# Mutating a minibinder against an Alicyclobacillaceae tautomerase

A tryptophan sits in a loop at one end of the binding site, its broad indole ring close to a pair of leucines. From there the site runs along a β-strand and across a helix studded with hydrophobic and polar side chains. The target is a tautomerase from Alicyclobacillaceae, possibly a single domain of it, and the binder is a 91-residue miniprotein.

Target sequence: MIIVRVHMLRGRSTELKHQLLRQLTEQTATTLGVERQSIRVFIVELEPDHWGIAGEPASKINGRSLSGSQSSAEEVEPRNHIVDSRN

Starting binder: GPEEEKALKEIIKAGKGMLEVIKEVIEEEEDEEMFLMKILIRAKKVPETFLEVEMKEPIPKKDAKKILKKAKKRAKNFPDLEFTITFRKVN

The two are predicted to dock like this:
Amino acid sequence: MIIVRVHMLRGRSTELKHQLLRQLTEQTATTLGVERQSIRVFIVELEPDHWGIAGEPASKINGRSLSGSQSSAEEVEPRNHIVDSRN
Amino acid sequence: GPEEEKALKEIIKAGKGMLEVIKEVIEEEEDEEMFLMKILIRAKKVPETFLEVEMKEPIPKKDAKKILKKAKKRAKNFPDLEFTITFRKVN
Repeated sequence: MIIVRVHMLRGRSTELKHQLLRQLTEQTATTLGVERQSIRVFIVELEPDHWGIAGEPASKINGRSLSGSQSSAEEVEPRNHIVDSRN
Repeated sequence: GPEEEKALKEIIKAGKGMLEVIKEVIEEEEDEEMFLMKILIRAKKVPETFLEVEMKEPIPKKDAKKILKKAKKRAKNFPDLEFTITFRKVN
């Protein structure tokens, strides 16, 4: 069984979310050669008030509200990381 | 917003690449020591947008090492994404 979770801010259309469910299922099934019944796809939406950046709610700092406002300063951290972890 | 939609498209594309790595490696054979794998692909500019792929079937240590090696190579094609791959031993 394969579980795919897509995490995003709330505000995407129902149509887009349904496309994601189909696309991720088809992509996983076709690429891995597994049956669709073995694939579970979840969309997890985050409210902007449920994120914090430097102790401030993300809805307050980045201008990214439920309405999709776009008036934030951009910050860049240009690193790729792969972590090898054995428990 | 348009930055978030761009990030969503990129993590889905990168996710396909990681599935291709998994398929390529898992067709090889077993060891006794087995691991559960999870892949997380995060957009650096929109860190609340990320893709998580969890494999519920364990894989041998040999395959885990190969997947990690190939995944590092593919991650270089996506400089705006952060990749985290974890392996947890099954006991």

In the starting model, the binder's first helix lies against the target's helix, from Leu20 to Leu32. Its second strand pairs with the target's first, making backbone hydrogen bonds from the target's Met1 to His7. The loop leading into that binder strand reaches the tryptophan, Trp51.

All structures and binding outcomes here come from computation, and none has been measured. Each step mutates the current lead, the best design so far, and is compared with it.

## Step 1: G15E and M55F

With G15E and M55F, the binder is predicted to bind more tightly, and this design becomes the current lead. Gly15, in the first helix, only grazes the target's Gln27. Glu15 reaches further, resting on the target's Leu24 and hydrogen bonding to Gln27 and Thr28. On the pairing strand, Phe55 leans on the target's Ile2 as methionine did. The pose also shifts, so the gain cannot be assigned to either mutation.

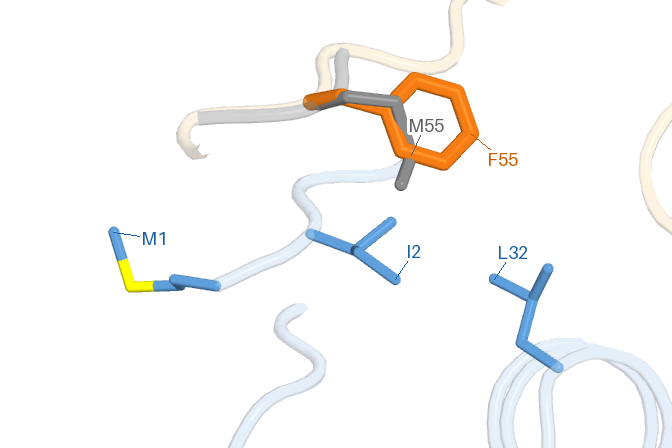
M55F near the target's Met1, Ile2 and Leu32, with the old binder laid onto the new pose; the old side chain is gray, the new one orange and target residues blue. These views use one predicted model apiece and draw its polar contacts as dashes; the text counts only contacts that most of the models share.

## Step 2: E48P

E48P makes the modelled interaction stronger and is carried forward. Glu48, in the loop before the pairing strand, lies against the target's Leu9 and Trp51. Proline keeps both and adds the target's Leu46, while the pose adjusts and the binder's Pro47 meets Trp51. A compact, nonpolar ring probably suits this greasy corner better than a carboxylate, and may also steady the loop.

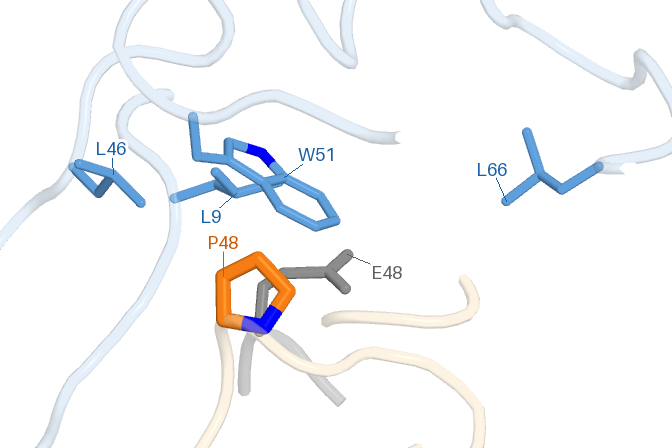
E48P beside the target's Leu9, Leu46, Trp51 and Leu66.

## Step 3: K16R

K16R is predicted to be harmless but no help, so the current lead stays. Lys16, on the first helix, brushes the target's Gln27 and Thr31. Arginine settles more fully on Gln27, but the binder's Val53 loses its contact with the target's Val4.

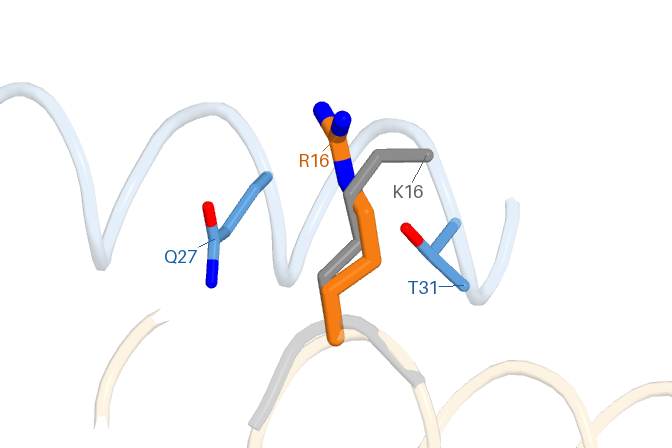
K16R with the target's Gln27 and Thr31.

## Step 4: L51D and N91H

The design with L51D and N91H scores far below the current lead and is dropped. The binder's Leu51 points from the pairing strand into a hydrophobic patch formed by the target's Val4, Val6 and Leu24. Aspartate hardly reaches it, the pose moves, and the first helix loses packing too. Position 91 has no lasting contact with either side chain, so a charge in the nonpolar patch is the likely cause.

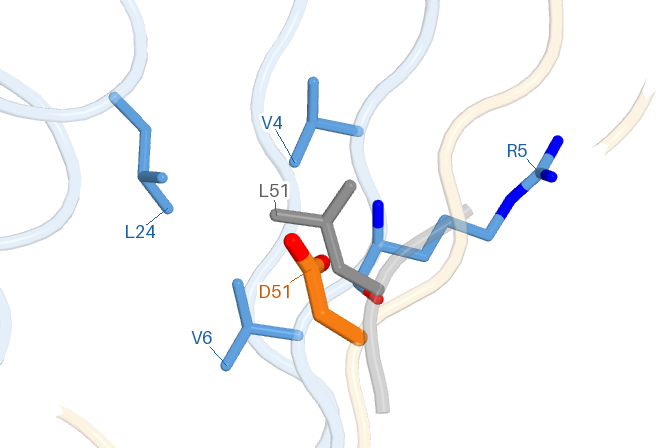
L51D among the target's Val4, Arg5, Val6 and Leu24.

## Step 5: E57Q and R88Y

E57Q with R88Y leaves predicted binding about the same, and neither is kept. Loop position 57 skims the target's Met1 before and after. On the third strand, Arg88 grazes the target's Val83, whereas tyrosine lies on Asn87. Other contacts form with the target's C-terminal tail, without evident benefit.

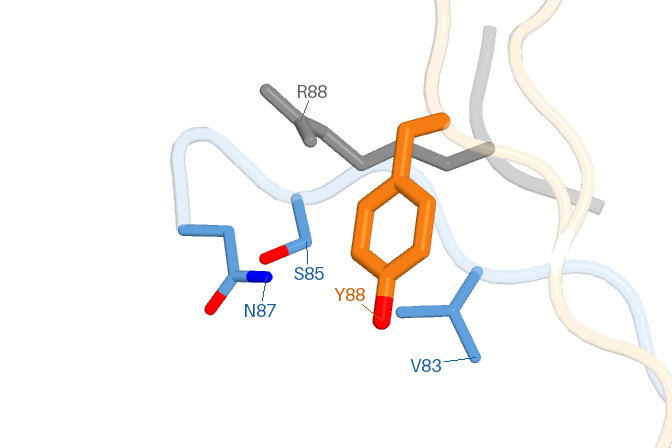
R88Y near the target's Val83, Ser85 and Asn87.

## Step 6: F50T

F50T is predicted to be harmful, so the binder keeps Phe50. This strand residue pairs with the backbone of the target's His7 and lays its ring against that residue. Threonine preserves the pairing and adds a hydrogen bond, but gives up the packing, and the pose shifts. The new polar contact apparently cannot replace the ring's broad surface.

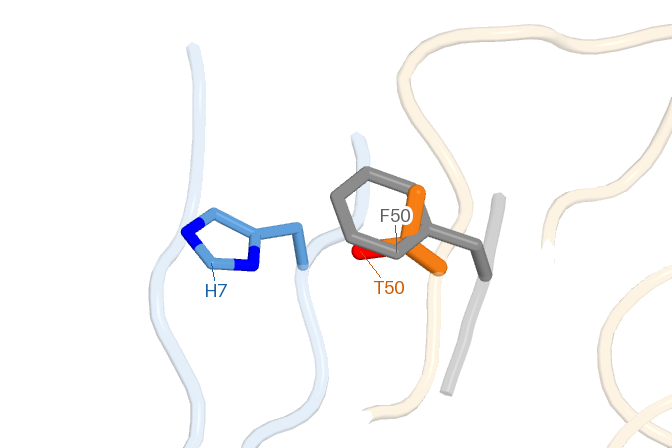
F50T next to the target's His7.

## Step 7: P48R and V90N

The modelled interaction gets weaker with P48R and V90N, and both are discarded. Arginine still meets the target's Leu9 and Trp51 but misses the target's Leu46, and the binder's first helix loses some packing. Position 90 holds no stable contact either way, which points to the loss of the proline.

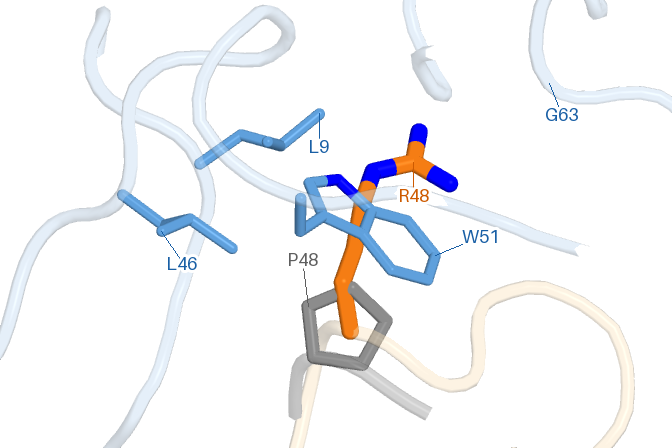
P48R with the target's Leu9, Leu46, Trp51 and Gly63.

## Step 8: I12V and R88K

I12V and R88K together score level with the current lead, which is retained. Ile12, on the first helix, rests on the target's Leu20, Gln23 and Leu24. The shorter valine loses Leu20 but keeps the others, along with a backbone hydrogen bond to the target's Gln27. Position 88 stays at the fringe of the interface.

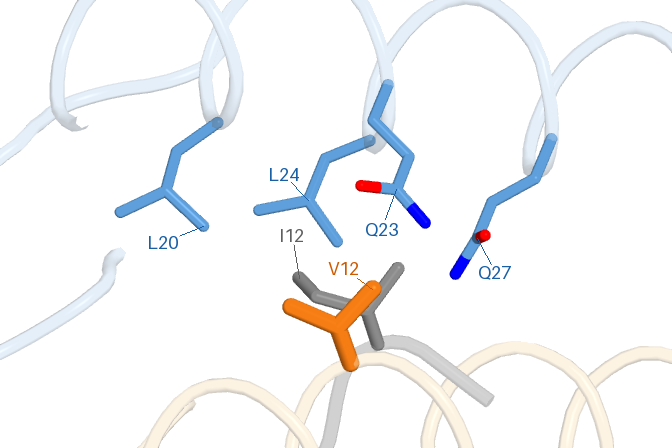
I12V facing the target's Leu20, Gln23, Leu24 and Gln27.

## Step 9: F35Y and V53I

F35Y and V53I are predicted to be helpful as a pair, and both join the current lead. Position 35, on the first strand, just reaches the target's Ile82 with either ring. On the pairing strand, Val53 sits against the target's Val4, while isoleucine only brushes Ile2, Ile3 and Val4. These contacts do not explain the gain.

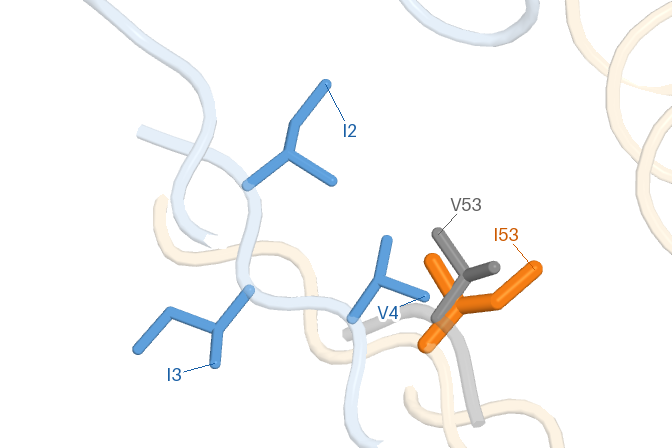
V53I alongside the target's Ile2, Ile3 and Val4.

## Step 10: K23V

With K23V, the binder is predicted to bind far more weakly, so lysine stays. Lys23, late in the first helix, lies against the target's Leu32, whereas valine makes no lasting contact. The pose shifts, and the binder's Ile12, Glu15 and Ile22 each lose some packing on the target's helix. Lysine's long hydrocarbon stem probably anchors this end, while valine is short and less comfortable in a helix.

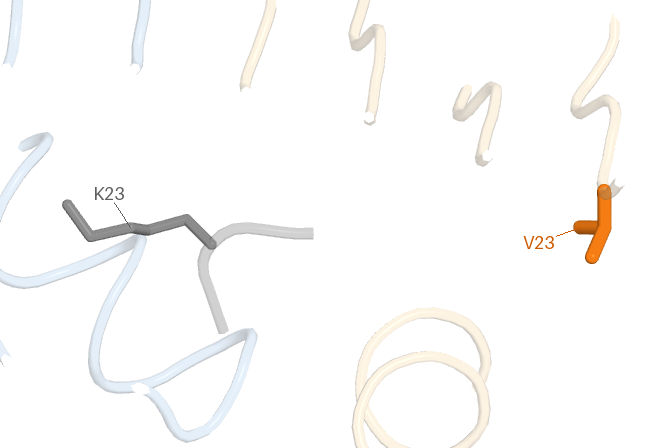
K23V, with the old binder laid onto the new pose and no target residue close enough to draw.

## Step 11: A75V

A75V makes no appreciable difference to the modelled interaction and is set aside. Ala75, on the second helix, grazes the target's Val76, and valine has no steady partner. There seems to be little at stake here.

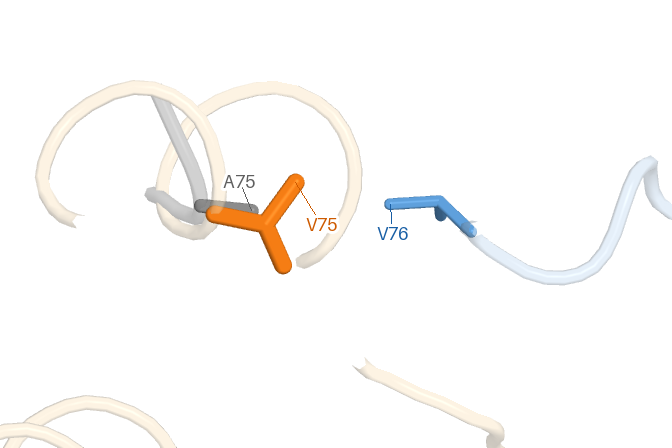
A75V near the target's Val76.

## Step 12: P48T and F50L

P48T with F50L scores below the current lead and is not kept. Threonine touches the target's Leu9 and Trp51 but, like arginine, misses the target's Leu46. The binder's Leu50 retains both pairing and packing with the target's His7. That makes position 48 the likelier cause, though losing the aromatic ring may contribute.

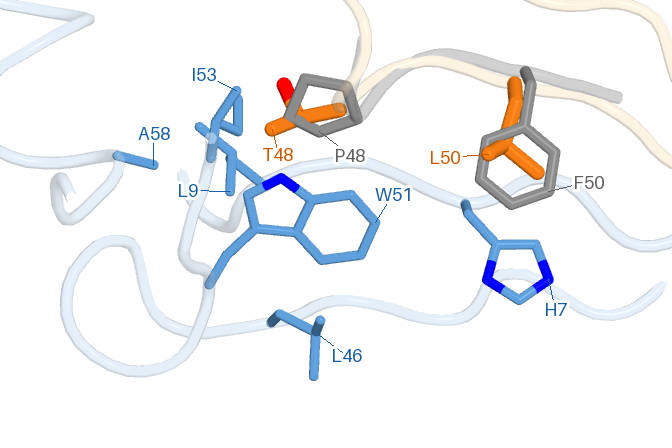
P48T and F50L with the target's His7, Leu9, Leu46, Trp51, Ile53 and Ala58.

## Step 13: E15T and K44A

Predicted binding holds steady with E15T and K44A, and the current lead is unchanged. Threonine gives up Glu15's hydrogen bonds and only skims the target's Leu24 and Gln27, while the binder's Leu19 picks up Gln27. In the loop, Ala44 loses a faint contact with the target's Ala73. Glu15's hydrogen bonds may matter less than they first appeared to.

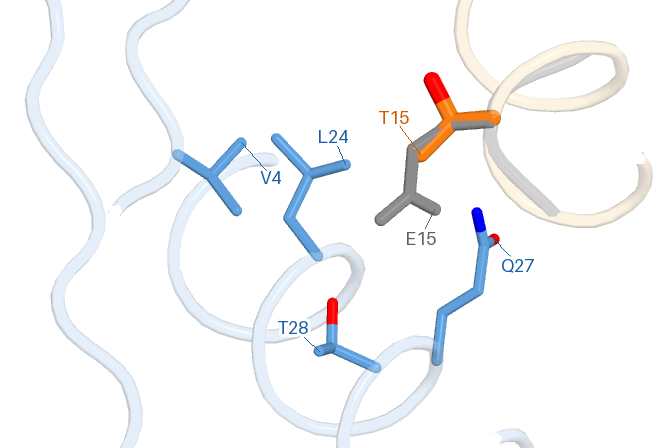
E15T near the target's Val4, Leu24, Gln27 and Thr28.

## Step 14: G1S and P48E

The binder carrying G1S and P48E is predicted to bind more weakly and is dropped. Position 1 grazes the target's Arg12 either way. Restoring Glu48 removes the contact with the target's Leu46, and the binder's Pro47 comes off Trp51. This mirrors step 2, again suggesting that proline fits this corner best.

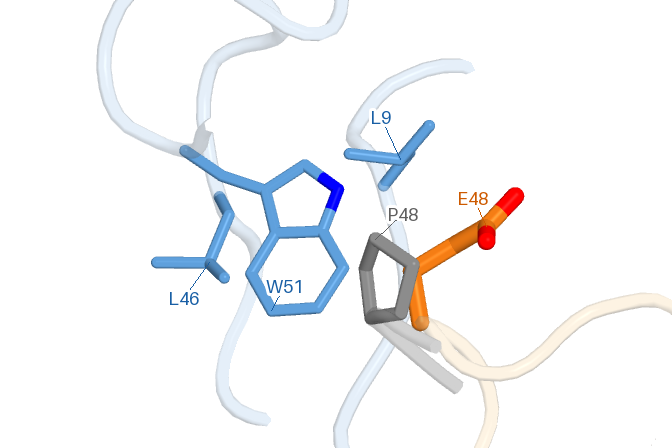
P48E beside the target's Leu9, Leu46 and Trp51.

## Step 15: E32P and V46L

E32P and V46L make the modelled interaction far stronger, and this design becomes the current lead. Loop position 32 has no stable target contact before or after. The binder's Val46 has none either, but the longer leucine reaches the target's Trp51. At the start of the first helix, Glu4 gains packing on the target's Met8, and Glu5 forms a salt bridge with the target's Arg12. Covering more of the indole plausibly helps, but proline may also stiffen its own loop, and neither mutation is tested alone.

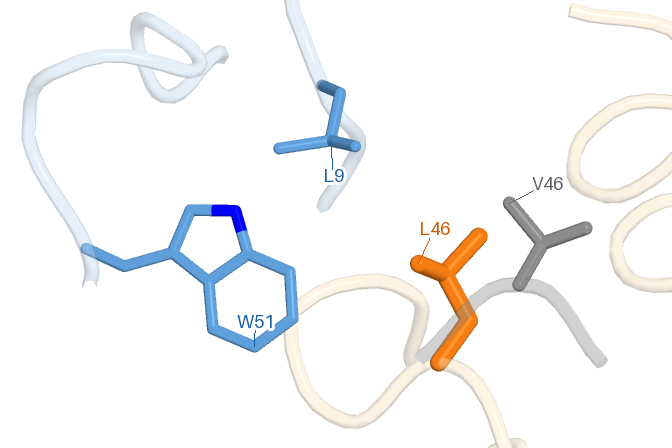
V46L with the target's Leu9 and Trp51.

## Step 16: E15S

E15S is predicted to be harmless, with no gain, so Glu15 remains. Serine keeps a hydrogen bond to the target's Gln27 but loses Leu24 and Thr28. The binder's Ile12 and Leu19 gain packing nearby, perhaps compensating. Its Lys23 also loses a hydrogen bond to the backbone of the target's Leu32, hinting that this lysine matters more for its packing.

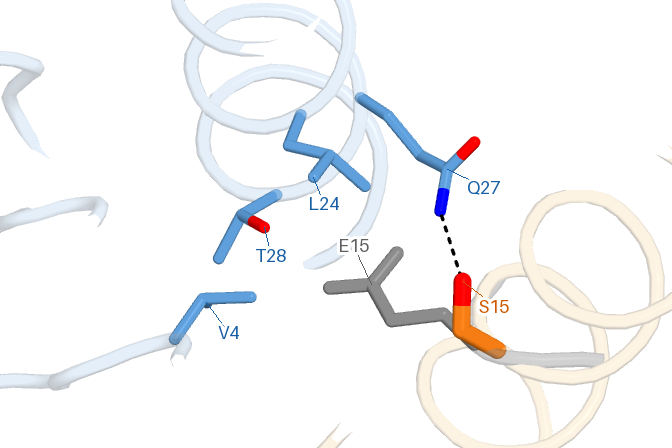
E15S near the target's Val4, Leu24, Gln27 and Thr28.

## Step 17: F50Y

F50Y scores about even with the current lead and is not adopted. Tyrosine keeps the pairing and packing with the target's His7 and adds a hydrogen bond to it. Taken with F50T, this suggests that covering the histidine counts for more than hydrogen bonding to its side chain.

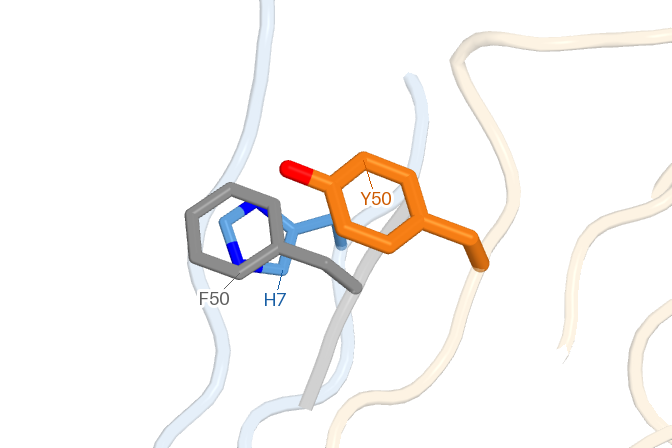
F50Y next to the target's His7.

## Step 18: L46I and I85M

L46I with I85M leaves the modelled interaction much as it was, and the current lead stands. The binder's Ile46 comes off the target's Trp51 and only brushes Leu9. On the third strand, Met85 reaches the target's Ile82, where isoleucine had no steady contact. The changes may offset each other, or the tryptophan contact may account for only part of the gain in step 15.

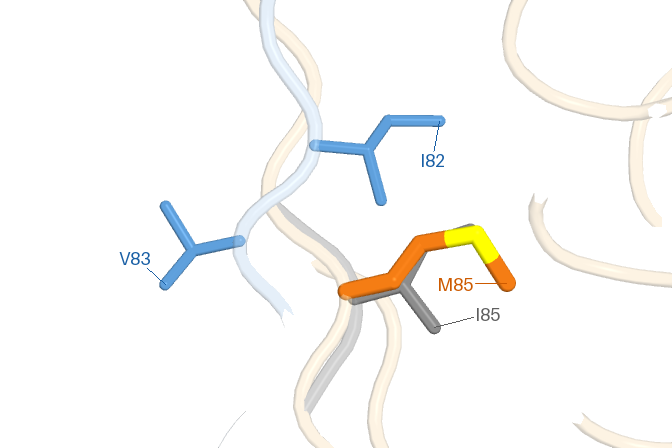
I85M near the target's Ile82 and Val83.

## The final design

The best design comes from step 15 and carries G15E, E32P, F35Y, V46L, E48P, V53I and M55F. It is predicted to bind far more tightly than the starting binder, and its interface is modelled with confidence.

Final binder: GPEEEKALKEIIKAEKGMLEVIKEVIEEEEDPEMYLMKILIRAKKLPPTFLEIEFKEPIPKKDAKKILKKAKKRAKNFPDLEFTITFRKVN

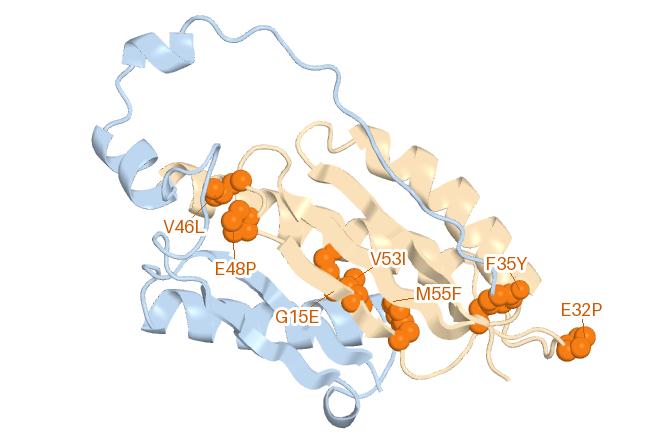
The final complex, with the target pale blue, the binder pale orange and side chains that differ from the start as orange spheres.

## What this target wants

The predictions favor a binder strand paired with the target's Met1, Ile3, Arg5 and His7. Along that strand, they favor a hydrophobic leucine at 51 for the target's Val4, Val6 and Leu24, and phenylalanine or tyrosine at 50 over His7. The binder's Glu52 and Glu54 form salt bridges with Arg5, though neither is tested.

Around the target's Trp51, the models prefer a nonpolar binder loop. Proline at 48 has the clearest support, and leucine at 46 is promising but less certain.

On the binder's first helix, they favor the long Lys23 against the target's Leu32. The binder's Ile12, Leu19 and Ile22 supply further packing, and its Glu4 and Glu5 meet the target's Arg12. Positions 12, 15 and 16 tolerate the substitutions tried, while added contacts with the target's tail bring no clear gain.

The changes to avoid, by these predictions, are a charge at binder position 51, a small polar residue at 50, a charged or polar replacement for Pro48, and a short, branched side chain at 23.